The target is an ANTAR domain-containing protein from Actinomycetes.

Target sequence: MADTATIGILQERAVRHGETLSEQLQTALNSRVTIEQAKGVLAVTGGLSMNDAFTALRAYARSHNLMLGNVARALAERKLDPALLLPRRDHTS

Starting nanobody, numbered sequentially along its chain: QVQLVESGGGLVQAGGSLRLSCAASGITDSIEATGWYRQAPGKERELVAGIHISTGTTYYADSVKGRFTISRDNAKNTVYLQMNSLKPEDTAVYYCAAIDKDDPYNAYWGQGTQVTVSS

Predicted starting complex, target first:
């Protein structure tokens, strides 16, 4: 499967620096829900456990130099194809 | 690699005081900030207070200003929440969370400690 037709892949620049303490702590709280939603998407789409879904999410974020929360939000908002974070389907069938 | 253990919760009469502790163990060098949160039955978890580890900067929600004080003991890797003048509306499970400076979305969460304030 060639992945040249995937829509929504966008290079992500560094997130704004200098958030206040309250913003950082509120983001940690808010992102907990978004990350669980993203894990759920990967678990259902790829037949993964929640732990394996989190591992895939983190690996993608690190390999693309993206923040985990931004990747999770993109998955939850349907802006990122979950198949890009999963093993190739022909290897798993 | 960070584990958080909350303690100090319990039952207290209105007007009373409690001190909560959030003890961190493991590789704690990466912790940038610690927050206290609470969740009352049927409500969403909310931020109550926070402290930035390197600067000592603090934050308090309006509902607790003047009554709650957050502090830290770096030698023990412990953050405290001193809760004075407690009200029944302060009844909740209290959670601490620590934010990793290298991955701010990968917060470490404790299991929570129950605080019950009776009239």
């Amino acid at each position: 499967m060639a992945d040249t037709a995937t829509i929504g892949i966008l290079q992500e620049r560094a997130v704004r620096h200098g958030e206040t303490l309250s913003e950082q702590l509120q983001t940690a709280l808010n992102s907990r829900v978004t990350i669980e939603q993203a894990k759920g998407v990967l678990a259902v789409t790829g037949g993964l456990s929640m732990n394996d879904a989190f591992t895939a999410l983190r690996a993608y974020a690190r390999s693309h130099n993206l923040m985990l929360g931004n990747v999770a939000r993109a998955l939850a908002e349907r802006k990122l194809d979950p198949a890009l974070l999963l093993p190739r389907r022909d290897h798993t069938s | 690699q960070v584990q958080l253990v909350e303690s100090g919760g319990g039952l207290v009469q209105a007007g009373g005081s409690l001190r909560l502790s959030c003890a961190a163990s493991g590789i704690t060098d990466s912790i940038e900030a610690t927050g206290w949160y609470r969740q009352a039955p049927g409500k969403e978890r909310e931020l109550v207070a926070g402290i930035h580890i390197s600067t000592g900067t603090t934050y308090y929600a309006d509902s607790v200003k003047g009554r709650f004080t957050i502090s830290r003991d770096n030698a023990k890797n412990t953050v405290y929440l001193q809760m004075n003048s407690l009200k029944p509306e302060d009844t909740a499970v209290y959670y601490c969370a620590a934010i990793d400076k290298d991955d701010p979305y990968n917060a470490y969460w404790g299991q929570g400690t129950q605080v019950t304030v009776s009239s």

All structures and effects described here are predicted, and none rests on a measurement.

## Variant 1

Problem: True or false: editing the starting binder with Thr34Leu, Ile51Leu, Ile99Trp and Asn106Asp changes predicted binding very little.

Solution: False; predicted binding deteriorates sharply, and the starting design remains the parent sequence. No reliable bound arrangement emerges. Binder Ile99, in CDR3, normally rests against target Gln24, Leu25 and Ala28, while the other three edited residues only graze the target. Tryptophan may be too bulky there, but the four edits cannot be judged separately.

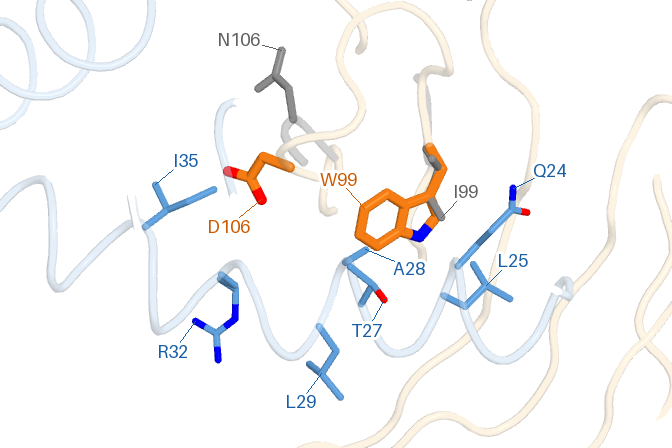
Ile99Trp and Asn106Asp overlaid on the parent pose near target Gln24, Leu25 and Ala28, with old side chains gray, new ones orange and target residues blue. Here and below, any dashes link polar atoms that lie close in one sampled model; only those that persist from model to model count as bonds in the text.

## Variant 2

Problem: Are Ala33Ile, Thr34Arg, Tyr59Ile and Pro104Gln together likely to strengthen binding?

Solution: No, the prediction is neutral, so the parent sequence stays. In CDR1, the larger Ile33 reaches target Leu21, Gln24 and Leu25, and binder Asp103 gains a salt bridge to target Arg62. However, binder position 59 trades target Ser22 for Leu25, and binder Glu32 and Ile99 lose their hold on target Gln24. Gains and losses may cancel.

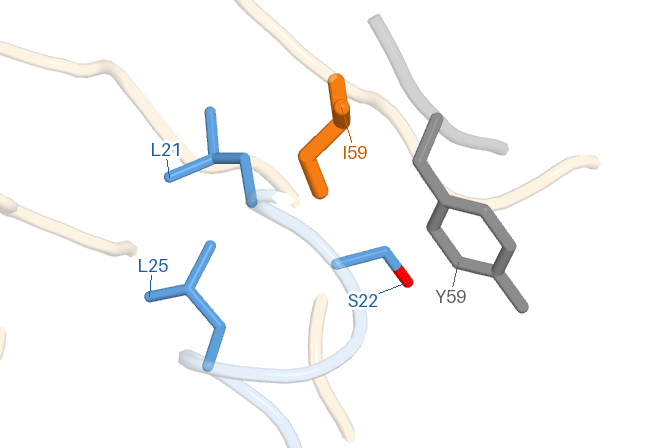
Tyr59Ile beside target Leu21, Ser22 and Leu25.

## Variant 3

Problem: Suppose we swap in Ile99Leu. Would that be an upgrade for predicted binding?

Solution: No, more of a wash, and the edit is dropped. Leucine meets the same target residues as isoleucine: Gln24, Leu25 and Ala28. This stretch of helix apparently accepts either shape of hydrophobic side chain.

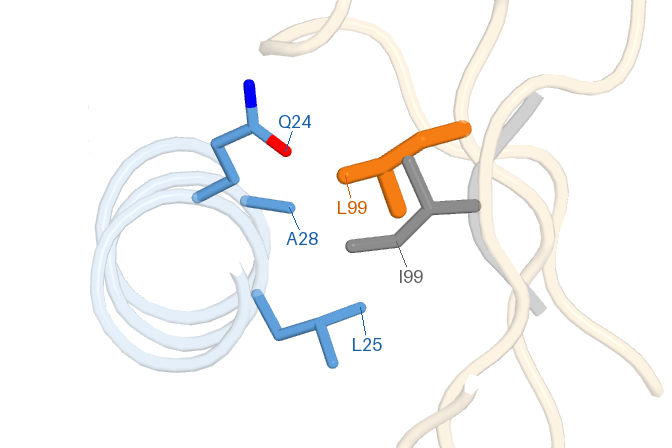
Ile99Leu with target Gln24, Leu25 and Ala28.

## Variant 4

Problem: Is the combination of Glu32Gln, Gly35Tyr, Ile51Leu and Asn106Trp likely to be harmful to binding?

Solution: Yes, it is predicted to be very harmful and is discarded. The variant has no dependable placement on the target. In the parent sequence, Glu32 hydrogen-bonds to target Gln24, Gly35 skims target Leu25, and Asn106 lies near target Phe54 and Arg58. The two new aromatic side chains may crowd the interface, though neither is tested alone.

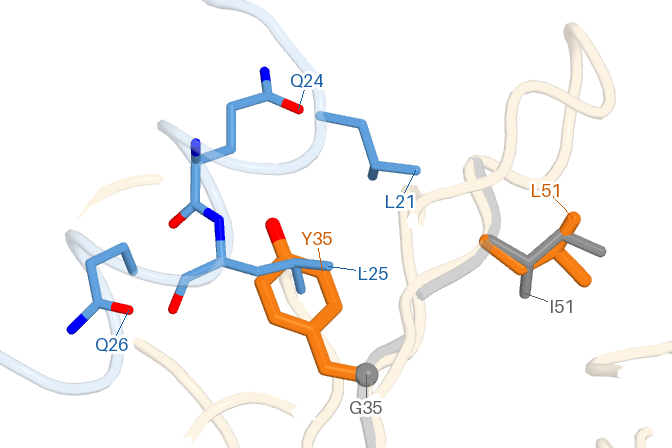
Gly35Tyr and Ile51Leu overlaid on the parent pose, with target Leu21, Gln24, Leu25 and Gln26.

## Variant 5

Problem: Does Thr55Ser cost us anything in predicted binding?

Solution: No cost; predicted binding holds, and the parent sequence stands. This CDR2 position has no lasting contact with the target before or after, which probably explains why losing a methyl group matters little. Elsewhere, binder Pro104 picks up target Arg16 without evident benefit.

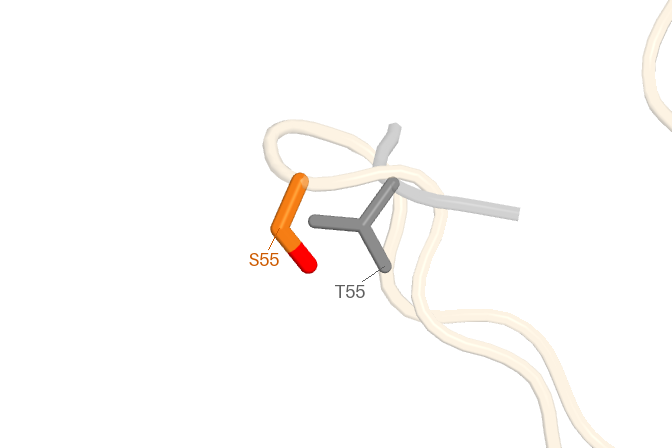
Thr55Ser, with no target residue near enough to show.

## Variant 6

Problem: Tell me plainly whether Ile99Val is expected to help or harm binding.

Solution: Neither, really, in the prediction, so Ile99 stays. The shorter valine loses target Gln24 and only brushes Leu25 and Ala28. Meanwhile, binder Arg45 settles against target Arg32 and binder Pro104 against target Arg16, which may compensate.

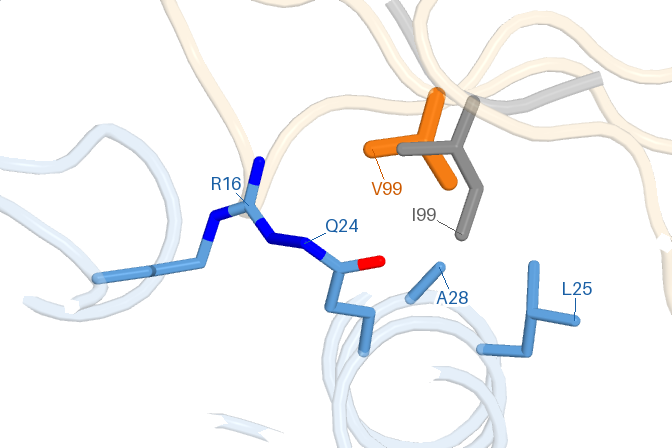
Ile99Val with target Arg16, Gln24, Leu25 and Ala28.

## Variant 7

Problem: True or false: compared with the parent sequence, Tyr105Phe changes predicted binding very little.

Solution: True, and the edit is set aside. In CDR3, Tyr105 lies against target Thr27, Ser31, Met67 and Gly69. Phenylalanine, lacking the hydroxyl, keeps only Thr27 and Met67 of these, which suggests that the hydroxyl adds little.

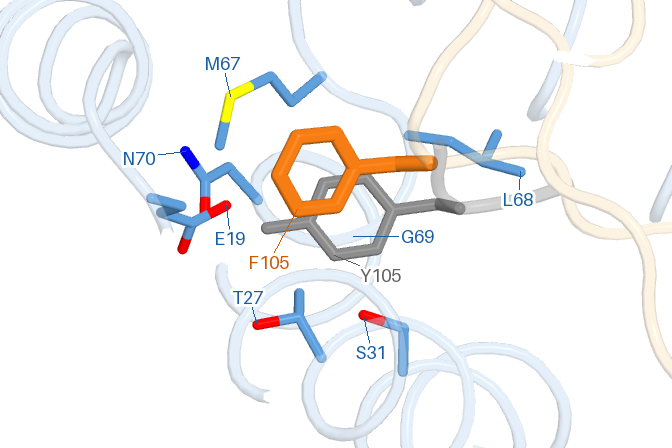
Tyr105Phe among target Thr27, Ser31, Met67 and Gly69.

## Variant 8

Problem: Are Ser30Glu, Ala33Ile, His52Arg and Thr57Ser together likely to strengthen binding?

Solution: Yes, stronger binding is predicted, and this variant becomes the parent sequence. Binder Ile33 presses against target Leu21, Gln24 and Leu25, where alanine hardly reached. In CDR2, the long Arg52 donates a hydrogen bond to target Gln24, which histidine only grazed. Binder Tyr59 adds target Leu25, while binder Glu32 and Ile99 release target Gln24.

Binder positions 30 and 57 make little or no contact, so Ile33 and Arg52 are the plausible contributors, although the credit belongs to the set.

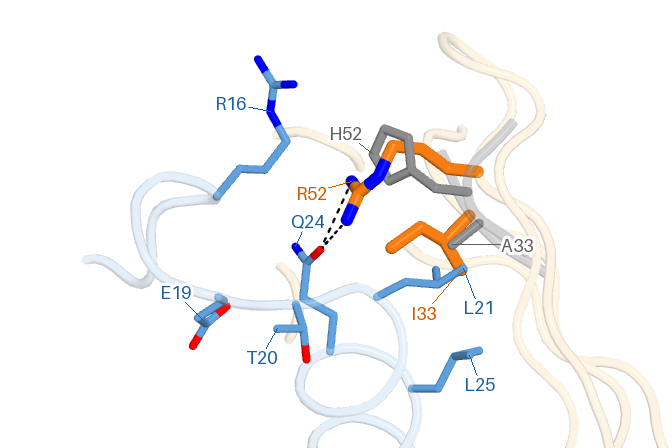
Ala33Ile and His52Arg with target Leu21, Gln24 and Leu25.

## Variant 9

Problem: Suppose we bring in Glu30Ser, Ile99Val, Asp100Leu and Asp102Ser. Would predicted binding get an upgrade?

Solution: No, a downgrade, and the parent sequence is kept. Binder Val99 loses target Leu25 and scarcely reaches Ala28, while binder position 102 gives up a faint contact with target Met67. Binder Asp103 also loses its hydrogen bond to the backbone of target Leu68, and binder Tyr105 leaves target Ser31. Since Ile99Val alone was neutral earlier, the combination may be unsettling CDR3 as a whole.

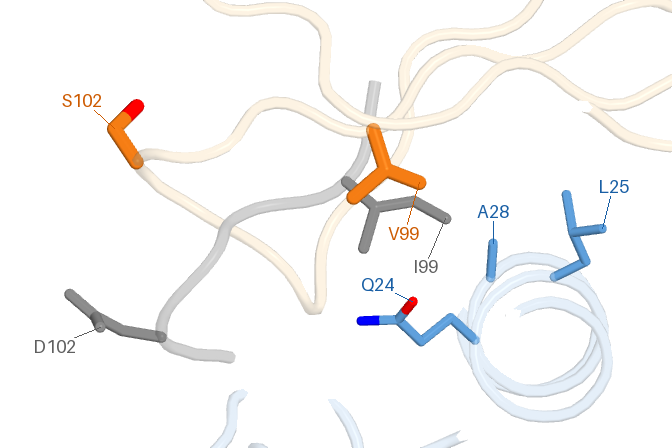
Ile99Val and Asp102Ser with target Gln24, Leu25 and Ala28.

## Variant 10

Problem: Is Tyr105Phe likely to harm binding in the current parent sequence?

Solution: No, it is again predicted to be neutral, and tyrosine stays. Phenylalanine keeps target Thr27, Ser31, Met67 and Gly69 and adds Leu68, while binder Pro104 gains target Thr27. Extra contacts do not necessarily make a better design.

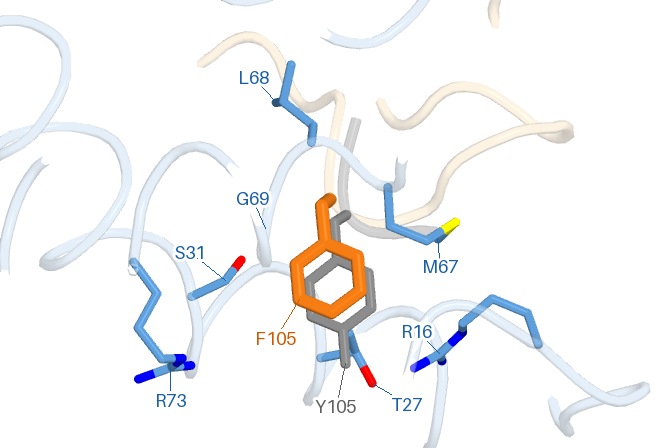
Tyr105Phe with target Thr27, Ser31, Met67, Leu68 and Gly69.

## Variant 11

Problem: Does Ile33Thr cost us anything in modelled binding?

Solution: No cost; modelled binding holds, though the edit is not carried forward. Threonine still sits against target Leu21 and Leu25, and it hydrogen-bonds to target Gln24. Binder Arg52 gains target Leu21, and binder Trp109 gains target Ala28. These additions may offset the smaller hydrophobic surface.

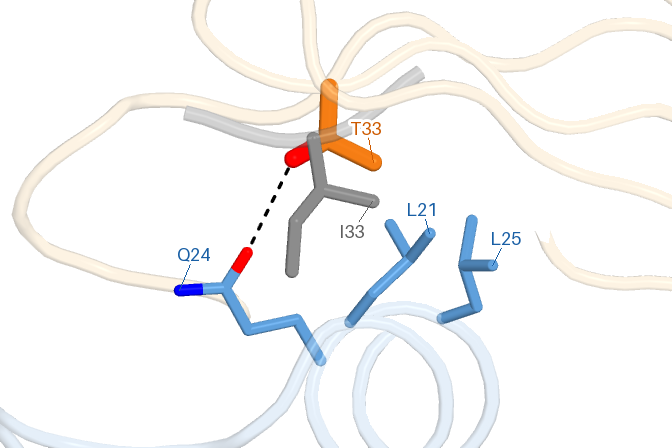
Ile33Thr beside target Leu21, Gln24 and Leu25.

## Variant 12

Problem: In plain terms, do Thr34Ala, Thr58Gly, Ile99Thr and Tyr105Leu help or harm predicted binding?

Solution: They harm it, and none is kept. Binder Thr99 loses the hydrophobic contact with target Leu25 and only skims Ala28. Binder Leu105 loses target Met67, despite making a backbone hydrogen bond to target Ser31. Binder positions 34 and 58 remain marginal. Thinner CDR3 packing is a reasonable explanation, but no single edit is isolated.

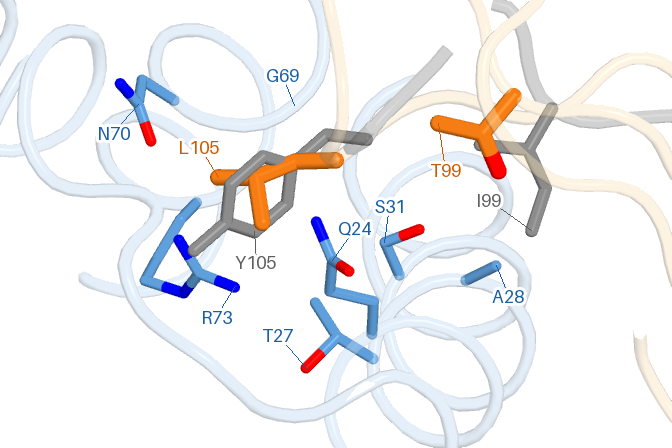
Tyr105Leu and Ile99Thr with target Thr27, Ala28, Ser31 and Gly69.

## Variant 13

Problem: True or false: Gly50Phe leaves predicted binding much as it is in the parent sequence.

Solution: False; predicted binding deteriorates greatly, and glycine stays. Binder Gly50, in CDR2, lightly touches target Leu21 and Leu25, and with phenylalanine no convincing complex appears. Neighbouring leucines might seem to invite an aromatic ring, but there is probably no room for one.

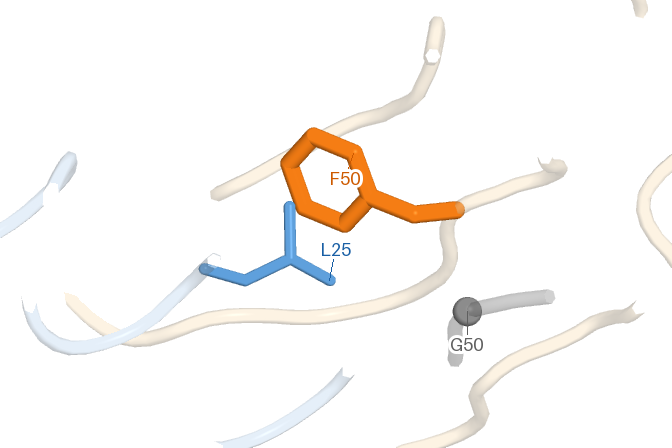
Gly50Phe with target Leu25.

## Variant 14

Problem: Is Thr34Arg by itself likely to strengthen binding?

Solution: Yes, predicted binding improves, and Arg34 joins the parent sequence. This CDR1 residue only grazes target Leu25 before and after, so its own contacts do not explain the gain. The effect may be indirect: binder Lys101 gains a backbone hydrogen bond to target Gln24, and binder Pro104 and Trp109 reach target Thr27 and Ala28 respectively, while binder Asp103 lets go of target Met67 and Leu68. The same edit was part of neutral variant 2, so its context seems to matter.

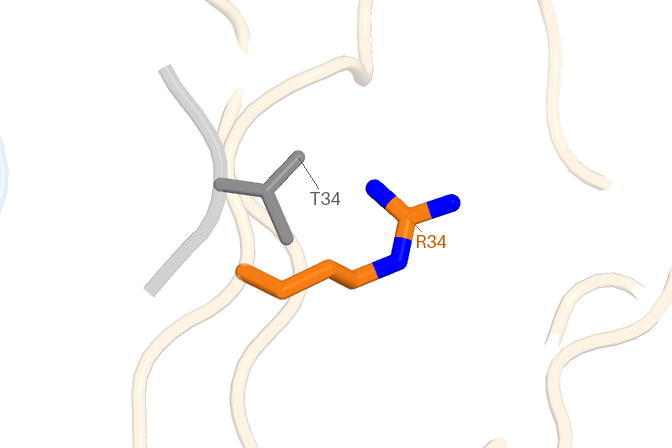
Thr34Arg, with no target residue close enough to draw.

## Variant 15

Problem: Suppose we swap in Asp100Leu alone. Would we expect an upgrade in binding?

Solution: No, a predicted downgrade, so aspartate stays. Binder Asp100 has no persistent target contact, and leucine merely brushes target Arg58. Yet binder Lys101 and Pro104 lose target Gln24, and binder Tyr59 loses target Leu25, although binder Tyr105 gains a backbone hydrogen bond to target Ser31. Aspartate may help shape CDR3, which would also fit variant 9.

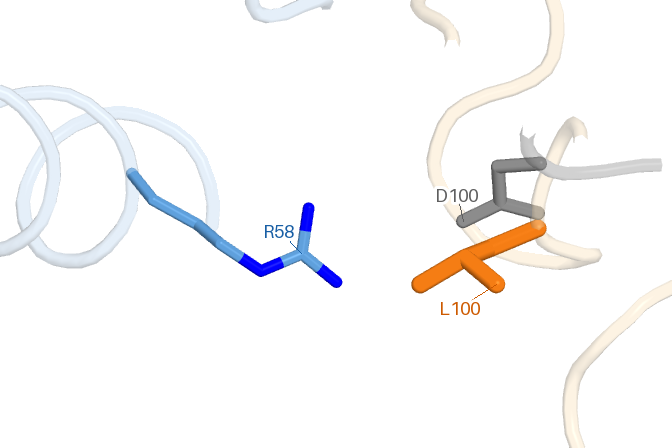
Asp100Leu near target Arg58.

## Variant 16

Problem: Is Gly50Leu likely to be harmful to binding?

Solution: Yes, severely so in the prediction, and it is rejected. As with phenylalanine, the binder finds no trustworthy position on the target. Two separate single edits now suggest that glycine's lack of a side chain lets target Leu21 and Leu25 approach closely.

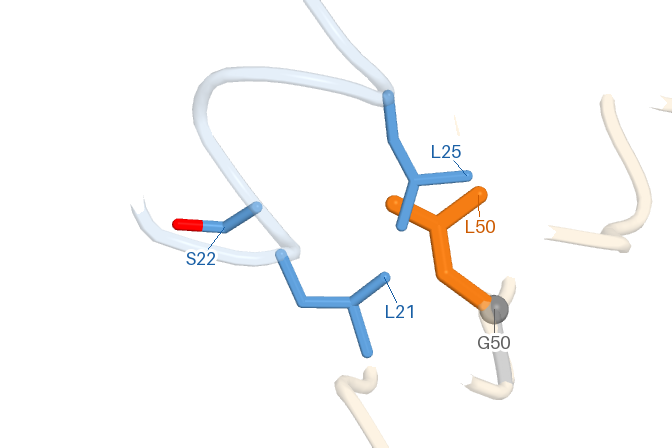
Gly50Leu overlaid on the parent pose, with target Leu21, Ser22 and Leu25.

## Variant 17

Problem: Does Tyr105His cost us anything in predicted binding?

Solution: No, predicted binding gains, and His105 enters the parent sequence. Going into this edit, tyrosine contacts target Thr27, Ser31, Ile35, Leu68 and Gly69; histidine keeps all but Ile35. A smaller, polar ring may suit the nearby hydroxyls and loop backbone, but no new hydrogen bond appears, and the contacts alone do not account for the improvement.

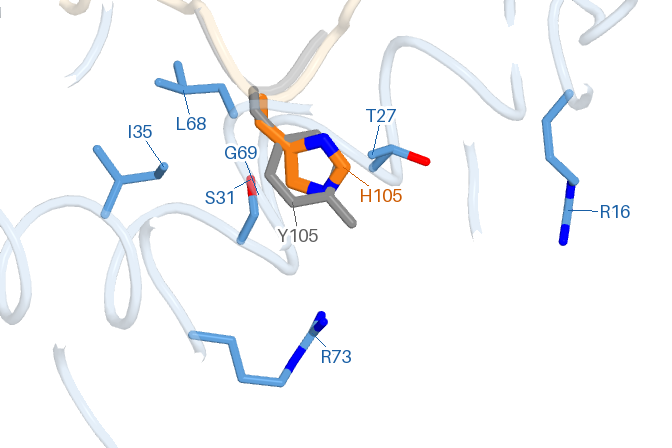
Tyr105His among target Thr27, Ser31, Ile35, Leu68 and Gly69.

## Variant 18

Problem: Tell me plainly whether Pro104Arg helps or harms computed binding.

Solution: It harms it, and proline is retained. Binder Pro104 leans on target Gln24 and Thr27. Arginine keeps Thr27 and forms a salt bridge with target Glu19, but both it and binder Lys101 lose target Gln24. The new charge pair apparently does not repay that loss. Glutamine was tolerated here within variant 2, so proline may not be indispensable.

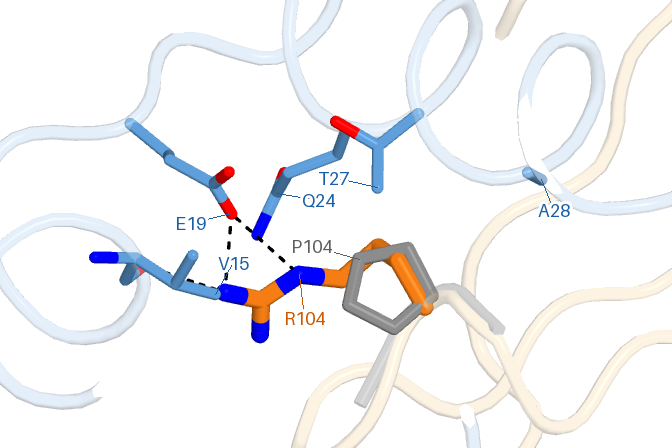
Pro104Arg with target Glu19, Gln24 and Thr27.

## Variant 19

Problem: True or false: Gly35Phe, Tyr59Gly, His105Leu and Asn106Tyr together change predicted binding very little.

Solution: False; predicted binding falls steeply, and the parent sequence stands. No credible complex emerges. The edits remove binder Tyr59's ring from target Leu21, Ser22 and Leu25, replace the favorable His105, and enlarge binder Asn106 beside target Arg58 and Leu68. As in variant 4, binder positions 35 and 106 both become aromatic, so crowding is plausible but unproven.

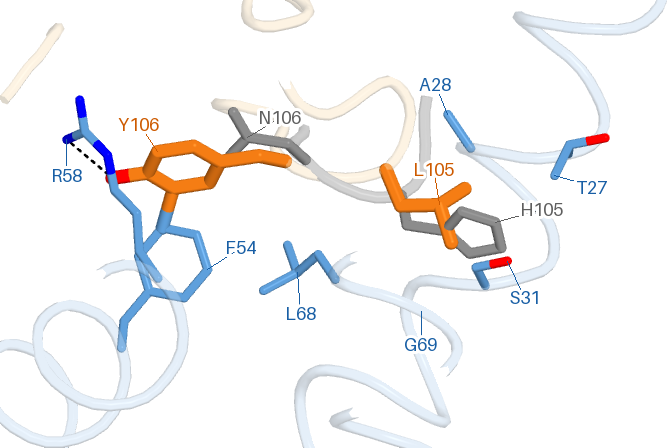
His105Leu and Asn106Tyr overlaid on the parent pose, with target Thr27, Ser31, Phe54, Arg58 and Leu68.

## What the target asks of a binder

The best design overall is variant 17, carrying Ser30Glu, Ala33Ile, Thr34Arg, His52Arg, Thr57Ser and Tyr105His. It is predicted to bind far better than the start, with moderate confidence in the modelled interface.

Final sequence: QVQLVESGGGLVQAGGSLRLSCAASGITDEIEIRGWYRQAPGKERELVAGIRISTGSTYYADSVKGRFTISRDNAKNTVYLQMNSLKPEDTAVYYCAAIDKDDPHNAYWGQGTQVTVSS

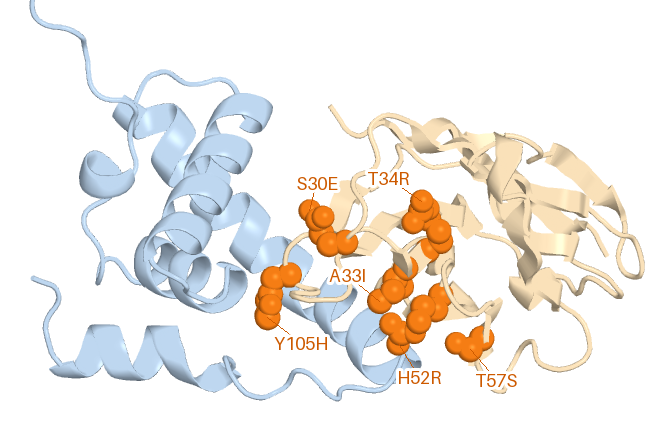
The whole final complex, with the target pale blue, the binder pale orange and side chains that differ from the start as orange spheres.

The predictions favor hydrophobic cover for the target helix bearing Leu21, Leu25, Ala28 and Leu29. Binder Ile33, Tyr59 and Ile99 supply it, along with framework Tyr37, Leu47 and Trp109. There is some latitude, since threonine serves at binder position 33, and leucine or valine at 99. Target Gln24 takes hydrogen bonds from binder Arg52 and the Lys101 backbone, and arginine at binder position 34 seems to help indirectly.

Against target Thr27, Ser31, Leu68 and Gly69, the predictions prefer histidine at binder position 105 to tyrosine, which phenylalanine merely matches. Nearby in the final model, binder Asp103 again hydrogen-bonds to the backbone of target Leu68, binder Asn106 rests on target Arg58 and Leu68, and binder Tyr108 meets target Phe54 and hydrogen-bonds to Arg58.

The predictions disfavor bulky replacements for binder Gly50, leucine at 100 and arginine at 104. Aromatic residues at binder positions 35, 99 and 106 are also suspect, though they appear only alongside other edits. A residue that scarcely contacts the target can still be worth keeping.